Mutating a nanobody against an Actinomycetes carrier domain-containing protein

The target was a carrier domain-containing protein from Actinomycetes, possibly a single domain of it.

Target sequence: MTLFDEVFRVLVAMLDEDVADRRDELSASTPLQSLGMDSMKYINLLLSLEDIIGKELDEVAEHIDLAEITTVGDLVALVERLRAL

Starting nanobody, numbered sequentially rather than by an antibody scheme: EVQLVESGGGLVQAGGSLRLSCAASGFTVSSVKMGWYRQAPGKQRVVVASINSDGSTEYANSVKGRFTISRDNAKNTVYLQMNSLKPEDTAVYYCARWDTRNTRLIFSWGQGTQVTVSS

In silico complex, binder last:
Amino acid sequence: MTLFDEVFRVLVAMLDEDVADRRDELSASTPLQSLGMDSMKYINLLLSLEDIIGKELDEVAEHIDLAEITTVGDLVALVERLRAL
Amino acid sequence: EVQLVESGGGLVQAGGSLRLSCAASGFTVSSVKMGWYRQAPGKQRVVVASINSDGSTEYANSVKGRFTISRDNAKNTVYLQMNSLKPEDTAVYYCARWDTRNTRLIFSWGQGTQVTVSS
């Protein structure tokens, strides 16, 4: 299972049912805002990814630039970078 | 120095209510996004309620209609009113701040307060 697949499963698990039902239409280029991501969902997404990252959010928060994370692919790239710290 | 001090937790029967308080120092609660997250034993941390600097609020579906986040800017304090409590709400509750308007995430939390809901 690729890193993309792991992150994608976490992301889909927190989407509303109607969005999750269209999961086969999603790709790395999909804008996160098109998935109904509000600011609380973004924080919960990051918290849910802690196990994949292997670090707590507070340990890595200073390395997170929210302006860089607009698509699903950006999220995966973020997780990859945070794992390597 | 930033500090967040939670209080108001305890043991309550299902259907009961509790009000959690979060006294903040070292920053102004109205200038950042504030929230409450919880962690049940063996579970991931999850944000259940948040209040933005403009006063708008957001809730997880599992607590909508039962929990209310609010703040008192004069006391620099954030509250979580928890009604109709269920055993599933049993967790350590943490007050947190985060600022998402800058290019870097700022995230801090307190020591937590235990809420236990008995059946």

Every structure and outcome here reflects a computed view of the interface, not a laboratory measurement.

The first design was K33P/L105W. The binder's Lys33, in CDR1, had hydrogen-bonded to target Ser39, while Leu105, in CDR3, lay against target Ala61 and Ile64. Against the target, this variant was predicted to be about as good a binder as the starting nanobody, which remained the template. Pro33 made no lasting contact, and Trp105 reached target Ile43, Leu46 and Ile64, apparently trading one hydrophobic patch for another.

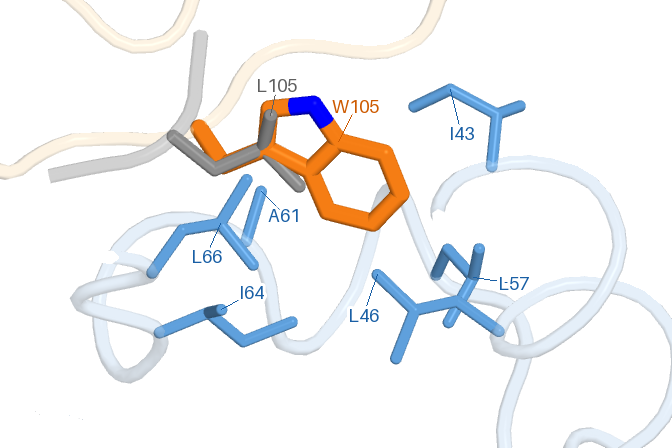
L105W beside target Ile43, Leu46, Ala61 and Ile64, with the old side chain gray, the new one orange and target residues blue. Throughout, dashed lines are the polar contacts of just the one model drawn; the text follows the consensus of the predictions, so the two can differ.

L105I changed the same leucine, over target Ala61 and Ile64, on its own. The prediction came down to this: it bound about the same, and the template stood. Ile105 kept both contacts and added target Leu66 and a backbone hydrogen bond to Ile64, while binder Thr103 bonded to target Asp65. These additions brought no evident benefit.

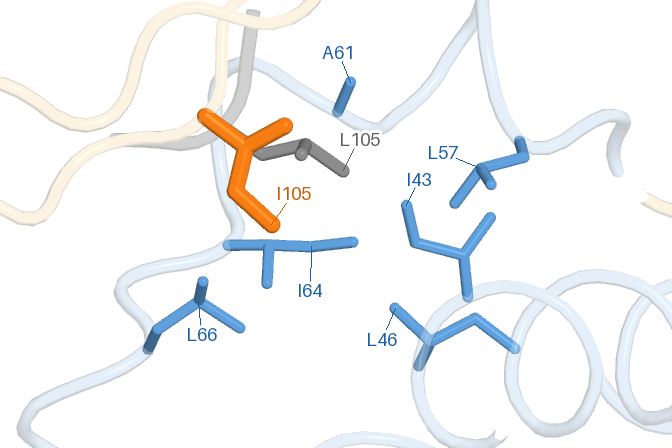
L105I among target Ala61, Ile64 and Leu66.

N52P/F107Y altered Asn52 in CDR2, which had no stable partner, and Phe107 in CDR3, which rested on target Leu57 and Asp58. For this variant, modelled binding was essentially unchanged, and neither mutation was kept. Pro52 also lacked a partner, Tyr107 held only Leu57, and binder Gln44 lost its hydrogen bond to the target's Ser48 backbone.

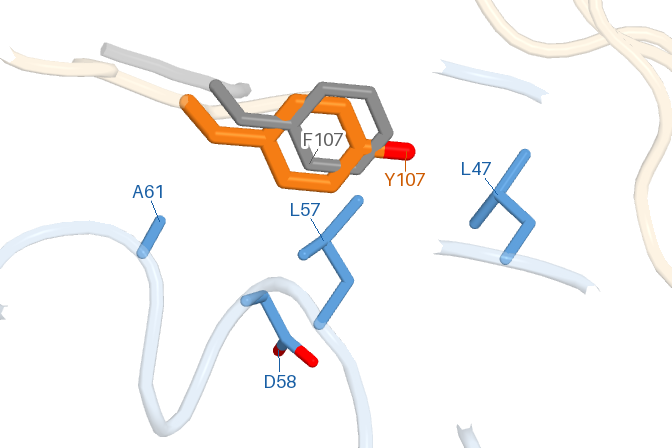
F107Y near target Leu57 and Asp58.

K33L/F107Y paired that tyrosine with replacement of the lysine bonded to target Ser39. As a binder, it was predicted to roughly equal the template, which stayed. Leu33 only grazed Ser39, and Tyr107 again touched just target Leu57. The binder's Gln44 bond was lost once more, perhaps offset by one from Arg104 to the backbone of target Glu62.

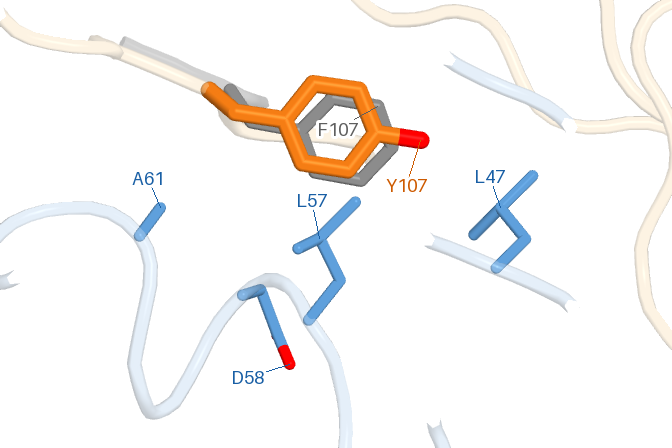
F107Y with target Leu47, Leu57, Asp58 and Ala61.

R104Y replaced a CDR3 arginine that merely brushed the target from Glu62 to Asp65. The upshot was far better predicted binding, and this design became the template. Tyr104 settled against target His63, Ile64 and Asp65. Binder Thr103 gained a hydrogen bond to target Asp65 and framework Arg45 a salt bridge to target Glu56, though Thr100 eased off target Leu66. A flat ring probably fitted this stretch better than a flexible, charged chain.

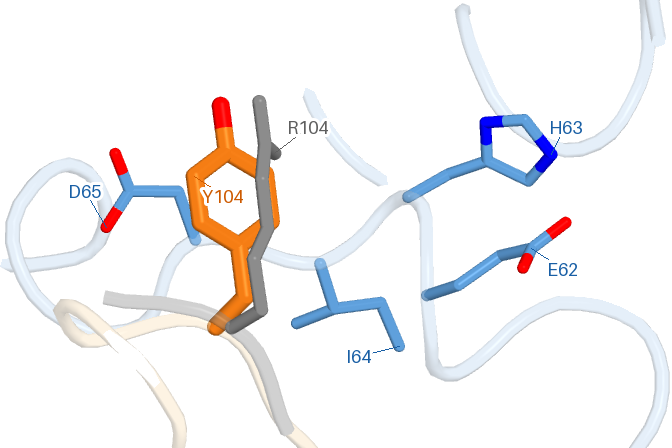
R104Y alongside target Glu62, His63, Ile64 and Asp65.

K33L/N52E exchanged the lysine bonded to target Ser39 and the unengaged CDR2 asparagine. Computed binding improved, and both mutations were carried forward. Neither new side chain held a consistent contact, so the interface did not explain the gain or show which mutation mattered.

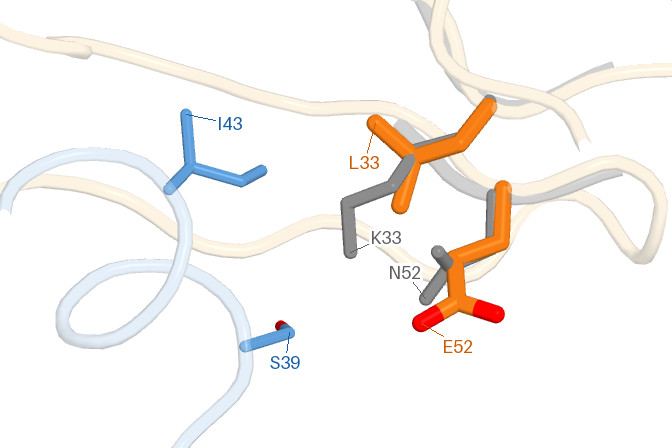
K33L/N52E near target Ser39 and Ile43.

S50V changed a CDR2 serine that scarcely reached Met40, on a target helix. This variant was predicted to be a better binder than the template, and replaced it. Val50 sat against Met40, plausibly giving the methionine a nonpolar partner that the small hydroxyl side chain could not provide.

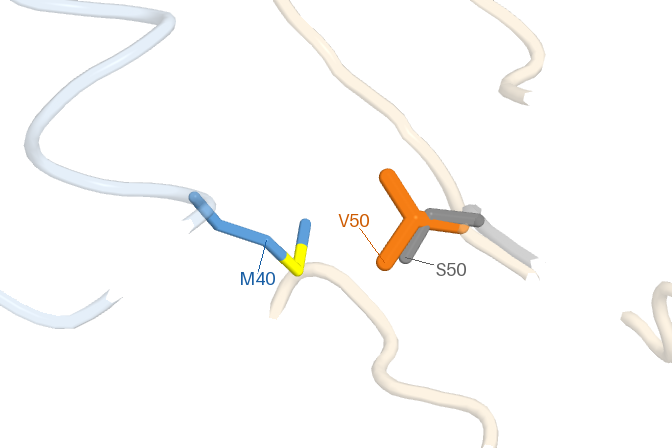
S50V next to target Met40.

W98F/T103G changed two CDR3 residues. Trp98 had covered target Tyr42, Ile43, Leu46 and Leu66, while Thr103 had hydrogen-bonded to target Asp65, paired backbones with Leu66 and touched Ala67. The computed result was far worse binding, and the template was retained. Phe98 reached only Ile43, and Gly103 kept only the backbone bond. Either loss could have been responsible.

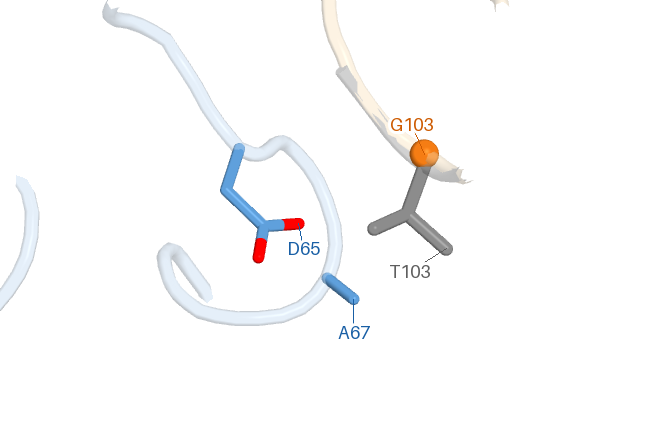
T103G beside target Asp65 and Ala67.

T103M altered only that threonine, with its links to target Asp65, Leu66 and Ala67. Predicted binding deteriorated sharply, and the mutation was dropped. Met103 skimmed target Ile64, Asp65 and Leu66 without either hydrogen bond, and binder Trp98 lost target Leu66. A short, hydroxyl-bearing side chain seemed to help seat this part of CDR3.

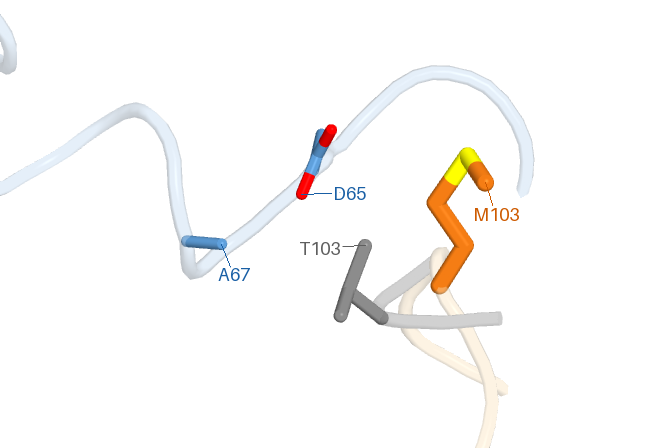
T103M beside target Asp65 and Ala67.

Y104R put arginine back in place of the tyrosine lying on target His63, Ile64 and Asp65. The revertant was modelled as a worse binder than the template and set aside. Arg104 leaned on target Glu62 instead, and binder Thr103 lost both hydrogen bonds, suggesting that the ring also positioned its neighbor.

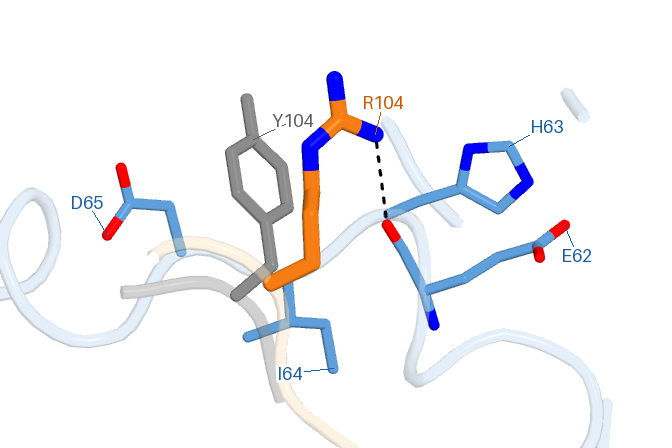
Y104R alongside target Glu62, His63, Ile64 and Asp65.

S53R replaced a CDR2 serine with no regular target contact. In short, it was expected to bind about the same, and it was not adopted. Arg53 found no partner either, presumably lying too far from the target for its charge to matter.

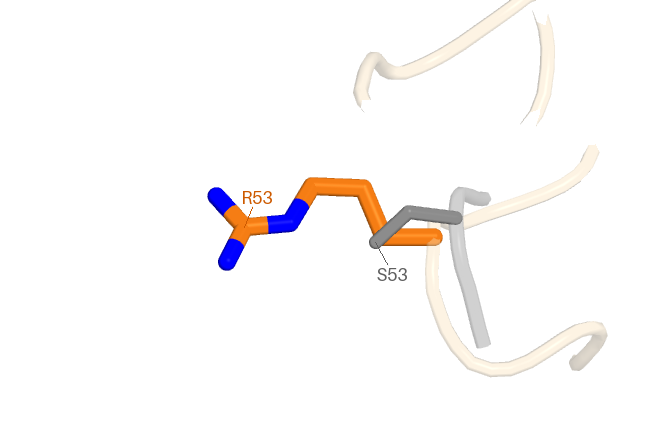
S53R, with no target residue close enough to draw.

T100A/L105F involved CDR3 Thr100, at the fringe of target Leu66, and Leu105, now nestled among target Leu57, Ala61, Ile64 and Leu66. For this pair, modelled binding fell steeply, and the template stayed. Ala100 remained marginal. Phe105 preserved the backbone bond to Ile64 but lost Leu57, and binder Thr103 let go of target Asp65 and Ala67. The ring may have shifted the loop, but tryptophan had been tolerated there in an earlier background, so the alanine could not be excluded.

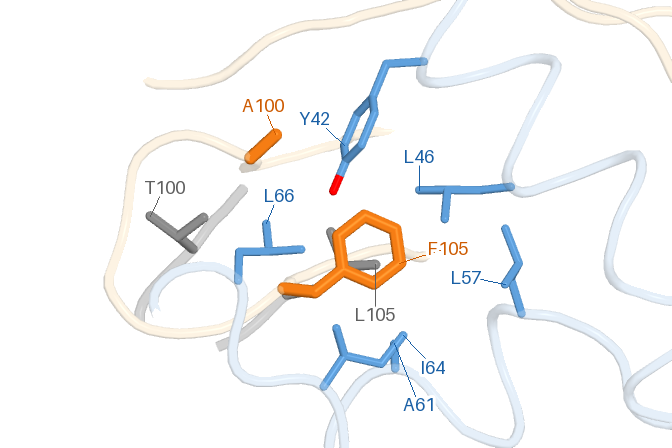
T100A/L105F among target Leu57, Ala61, Ile64 and Leu66.

W98F, by itself, shrank the ring spanning target Tyr42, Ile43, Leu46 and Leu66. It was predicted to be a worse binder than the template and was discarded. Phe98 retained only Ile43, probably being too small to bridge the patch. The larger drop with W98F/T103G implied that the glycine had carried its own cost.

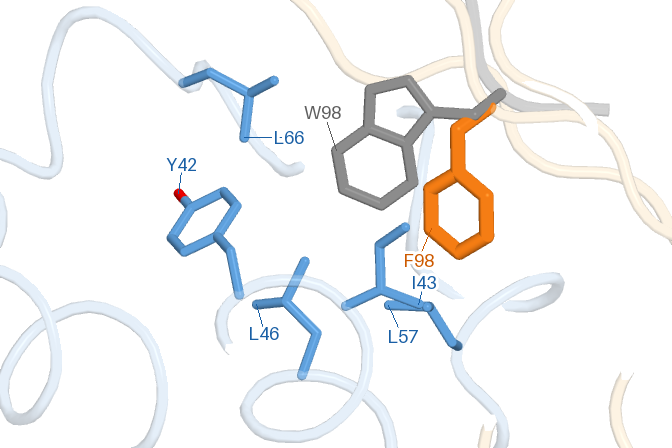
W98F facing target Tyr42, Ile43, Leu46 and Leu66.

E58D/D99G changed CDR2 Glu58, which touched target Met40 near the like-charged Asp38, and CDR3 Asp99, which had no persistent contact. Here the prediction was better binding, and both mutations entered the template. Binder Asp58 kept the same neighbors, and Gly99 engaged nothing, leaving the gain unexplained by contacts. Less negative charge near an acidic target, or a freer loop, might have helped.

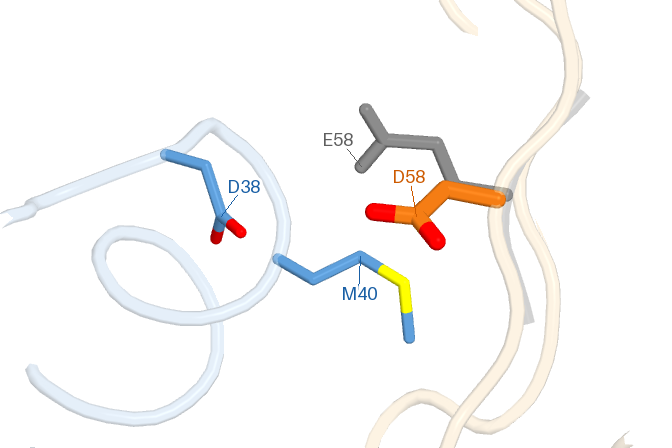
E58D near target Asp38 and Met40.

W98I replaced the tryptophan, which in this template covered target Tyr42, Ile43 and Leu46. Computed binding weakened greatly, so Trp98 stayed. Ile98 touched only Ile43, and binder Val47 lost its contact with that same target residue. As with phenylalanine, hydrophobicity without the indole's breadth appeared insufficient.

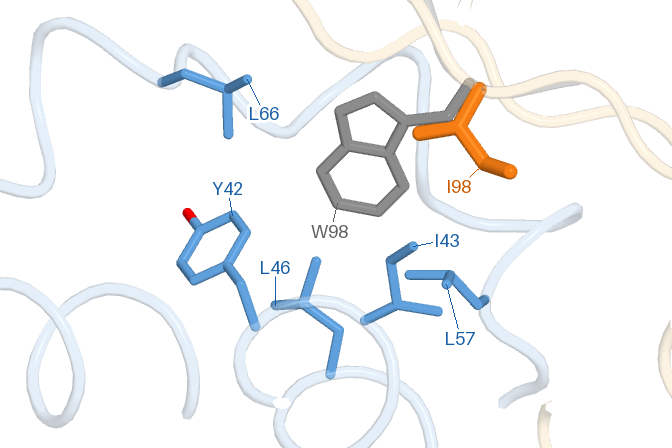
W98I facing target Tyr42, Ile43 and Leu46.

V50M/F107I altered the valine on target Met40 and the phenylalanine on target Leu57 and Asp58. This variant was a worse predicted binder than the template and was not kept. Met50 added target Ser39, but Ile107 held only Leu57, and binder Trp98 and Leu105 lost target Tyr42 and Leu57, respectively. The hydrophobic core may have loosened, though neither mutation was isolated.

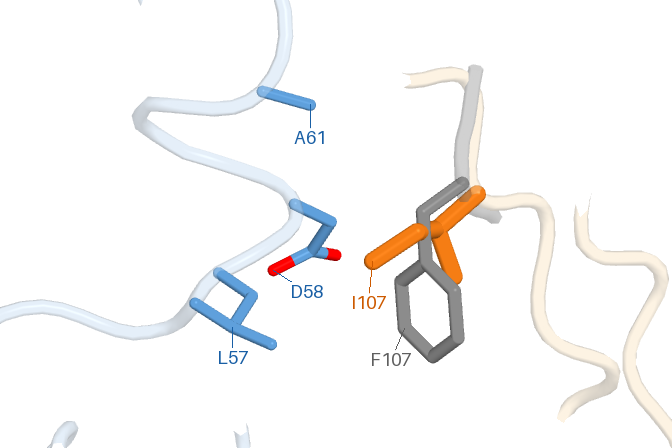
F107I near target Leu57, Asp58 and Ala61.

D58N/F107L changed the binder's Asp58, beside target Asp38 and Met40, and again the phenylalanine on target Leu57 and Asp58. What emerged was worse predicted binding, leaving the template in place. Asn58 hydrogen-bonded to Asp38 and Leu107 kept both partners, but among other shifts, binder Arg45 lost target Glu56 and Trp98 lost target Tyr42. Both designs with an aliphatic residue at 107 had fared worse, whereas those with tyrosine had held level, hinting at a preference for a ring.

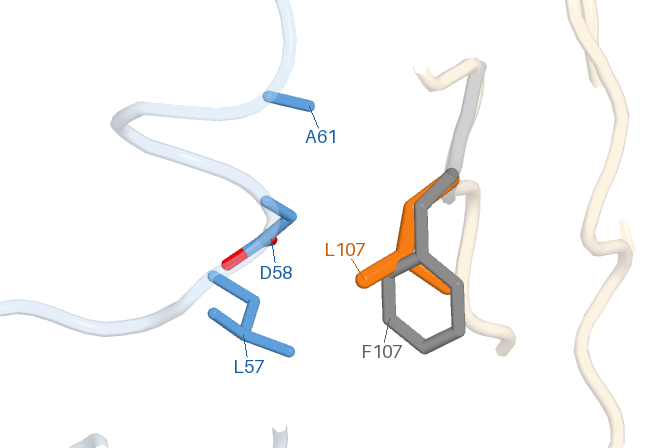
F107L near target Leu57, Asp58 and Ala61.

The best design overall carried K33L/S50V/N52E/E58D/D99G/R104Y. It was predicted to bind far better than the starting nanobody, and its interface was modelled with confidence.

Final sequence: EVQLVESGGGLVQAGGSLRLSCAASGFTVSSVLMGWYRQAPGKQRVVVAVIESDGSTDYANSVKGRFTISRDNAKNTVYLQMNSLKPEDTAVYYCARWGTRNTYLIFSWGQGTQVTVSS

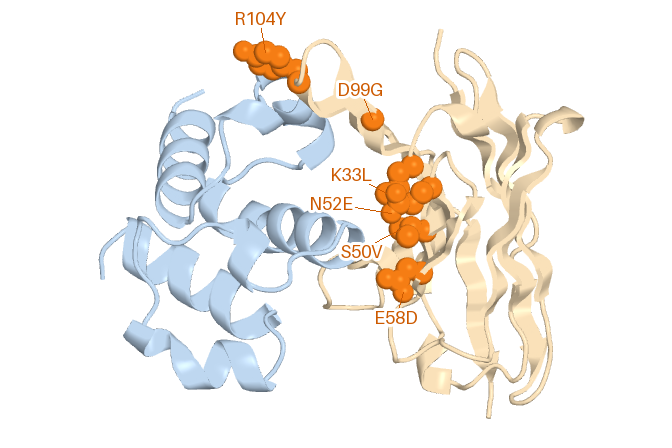
The whole final complex, with the target pale blue, the binder pale orange and side chains that differ from the start as orange spheres.

The predictions favored a binder whose CDR3 covered the target's hydrophobic face. That meant a broad tryptophan at 98 over target Tyr42, Ile43 and Leu46, threonine at 103 bonding to target Asp65 and the Leu66 backbone, and tyrosine at 104 along target His63 to Asp65. Leucine or isoleucine suited 105, against target Ala61, Ile64 and Leu66, and an aromatic ring probably suited 107, over target Leu57.

Outside CDR3, they favored valine at 50 against target Met40. In the final model, binder Glu52 bonded to target Ser39, framework Arg45 paired with target Glu50 and Glu56, and framework Tyr37, Gln44, Val47 and Trp109 lined the target helix from Met40 to Ser48. Leu33 with Glu52, and Asp58 with Gly99, were favored as pairs in the binder, with individual credit unresolved. The predictions argued against shrinking Trp98, putting methionine or glycine at 103, or returning arginine to 104, and against assuming that an extra hydrogen bond would make a better design.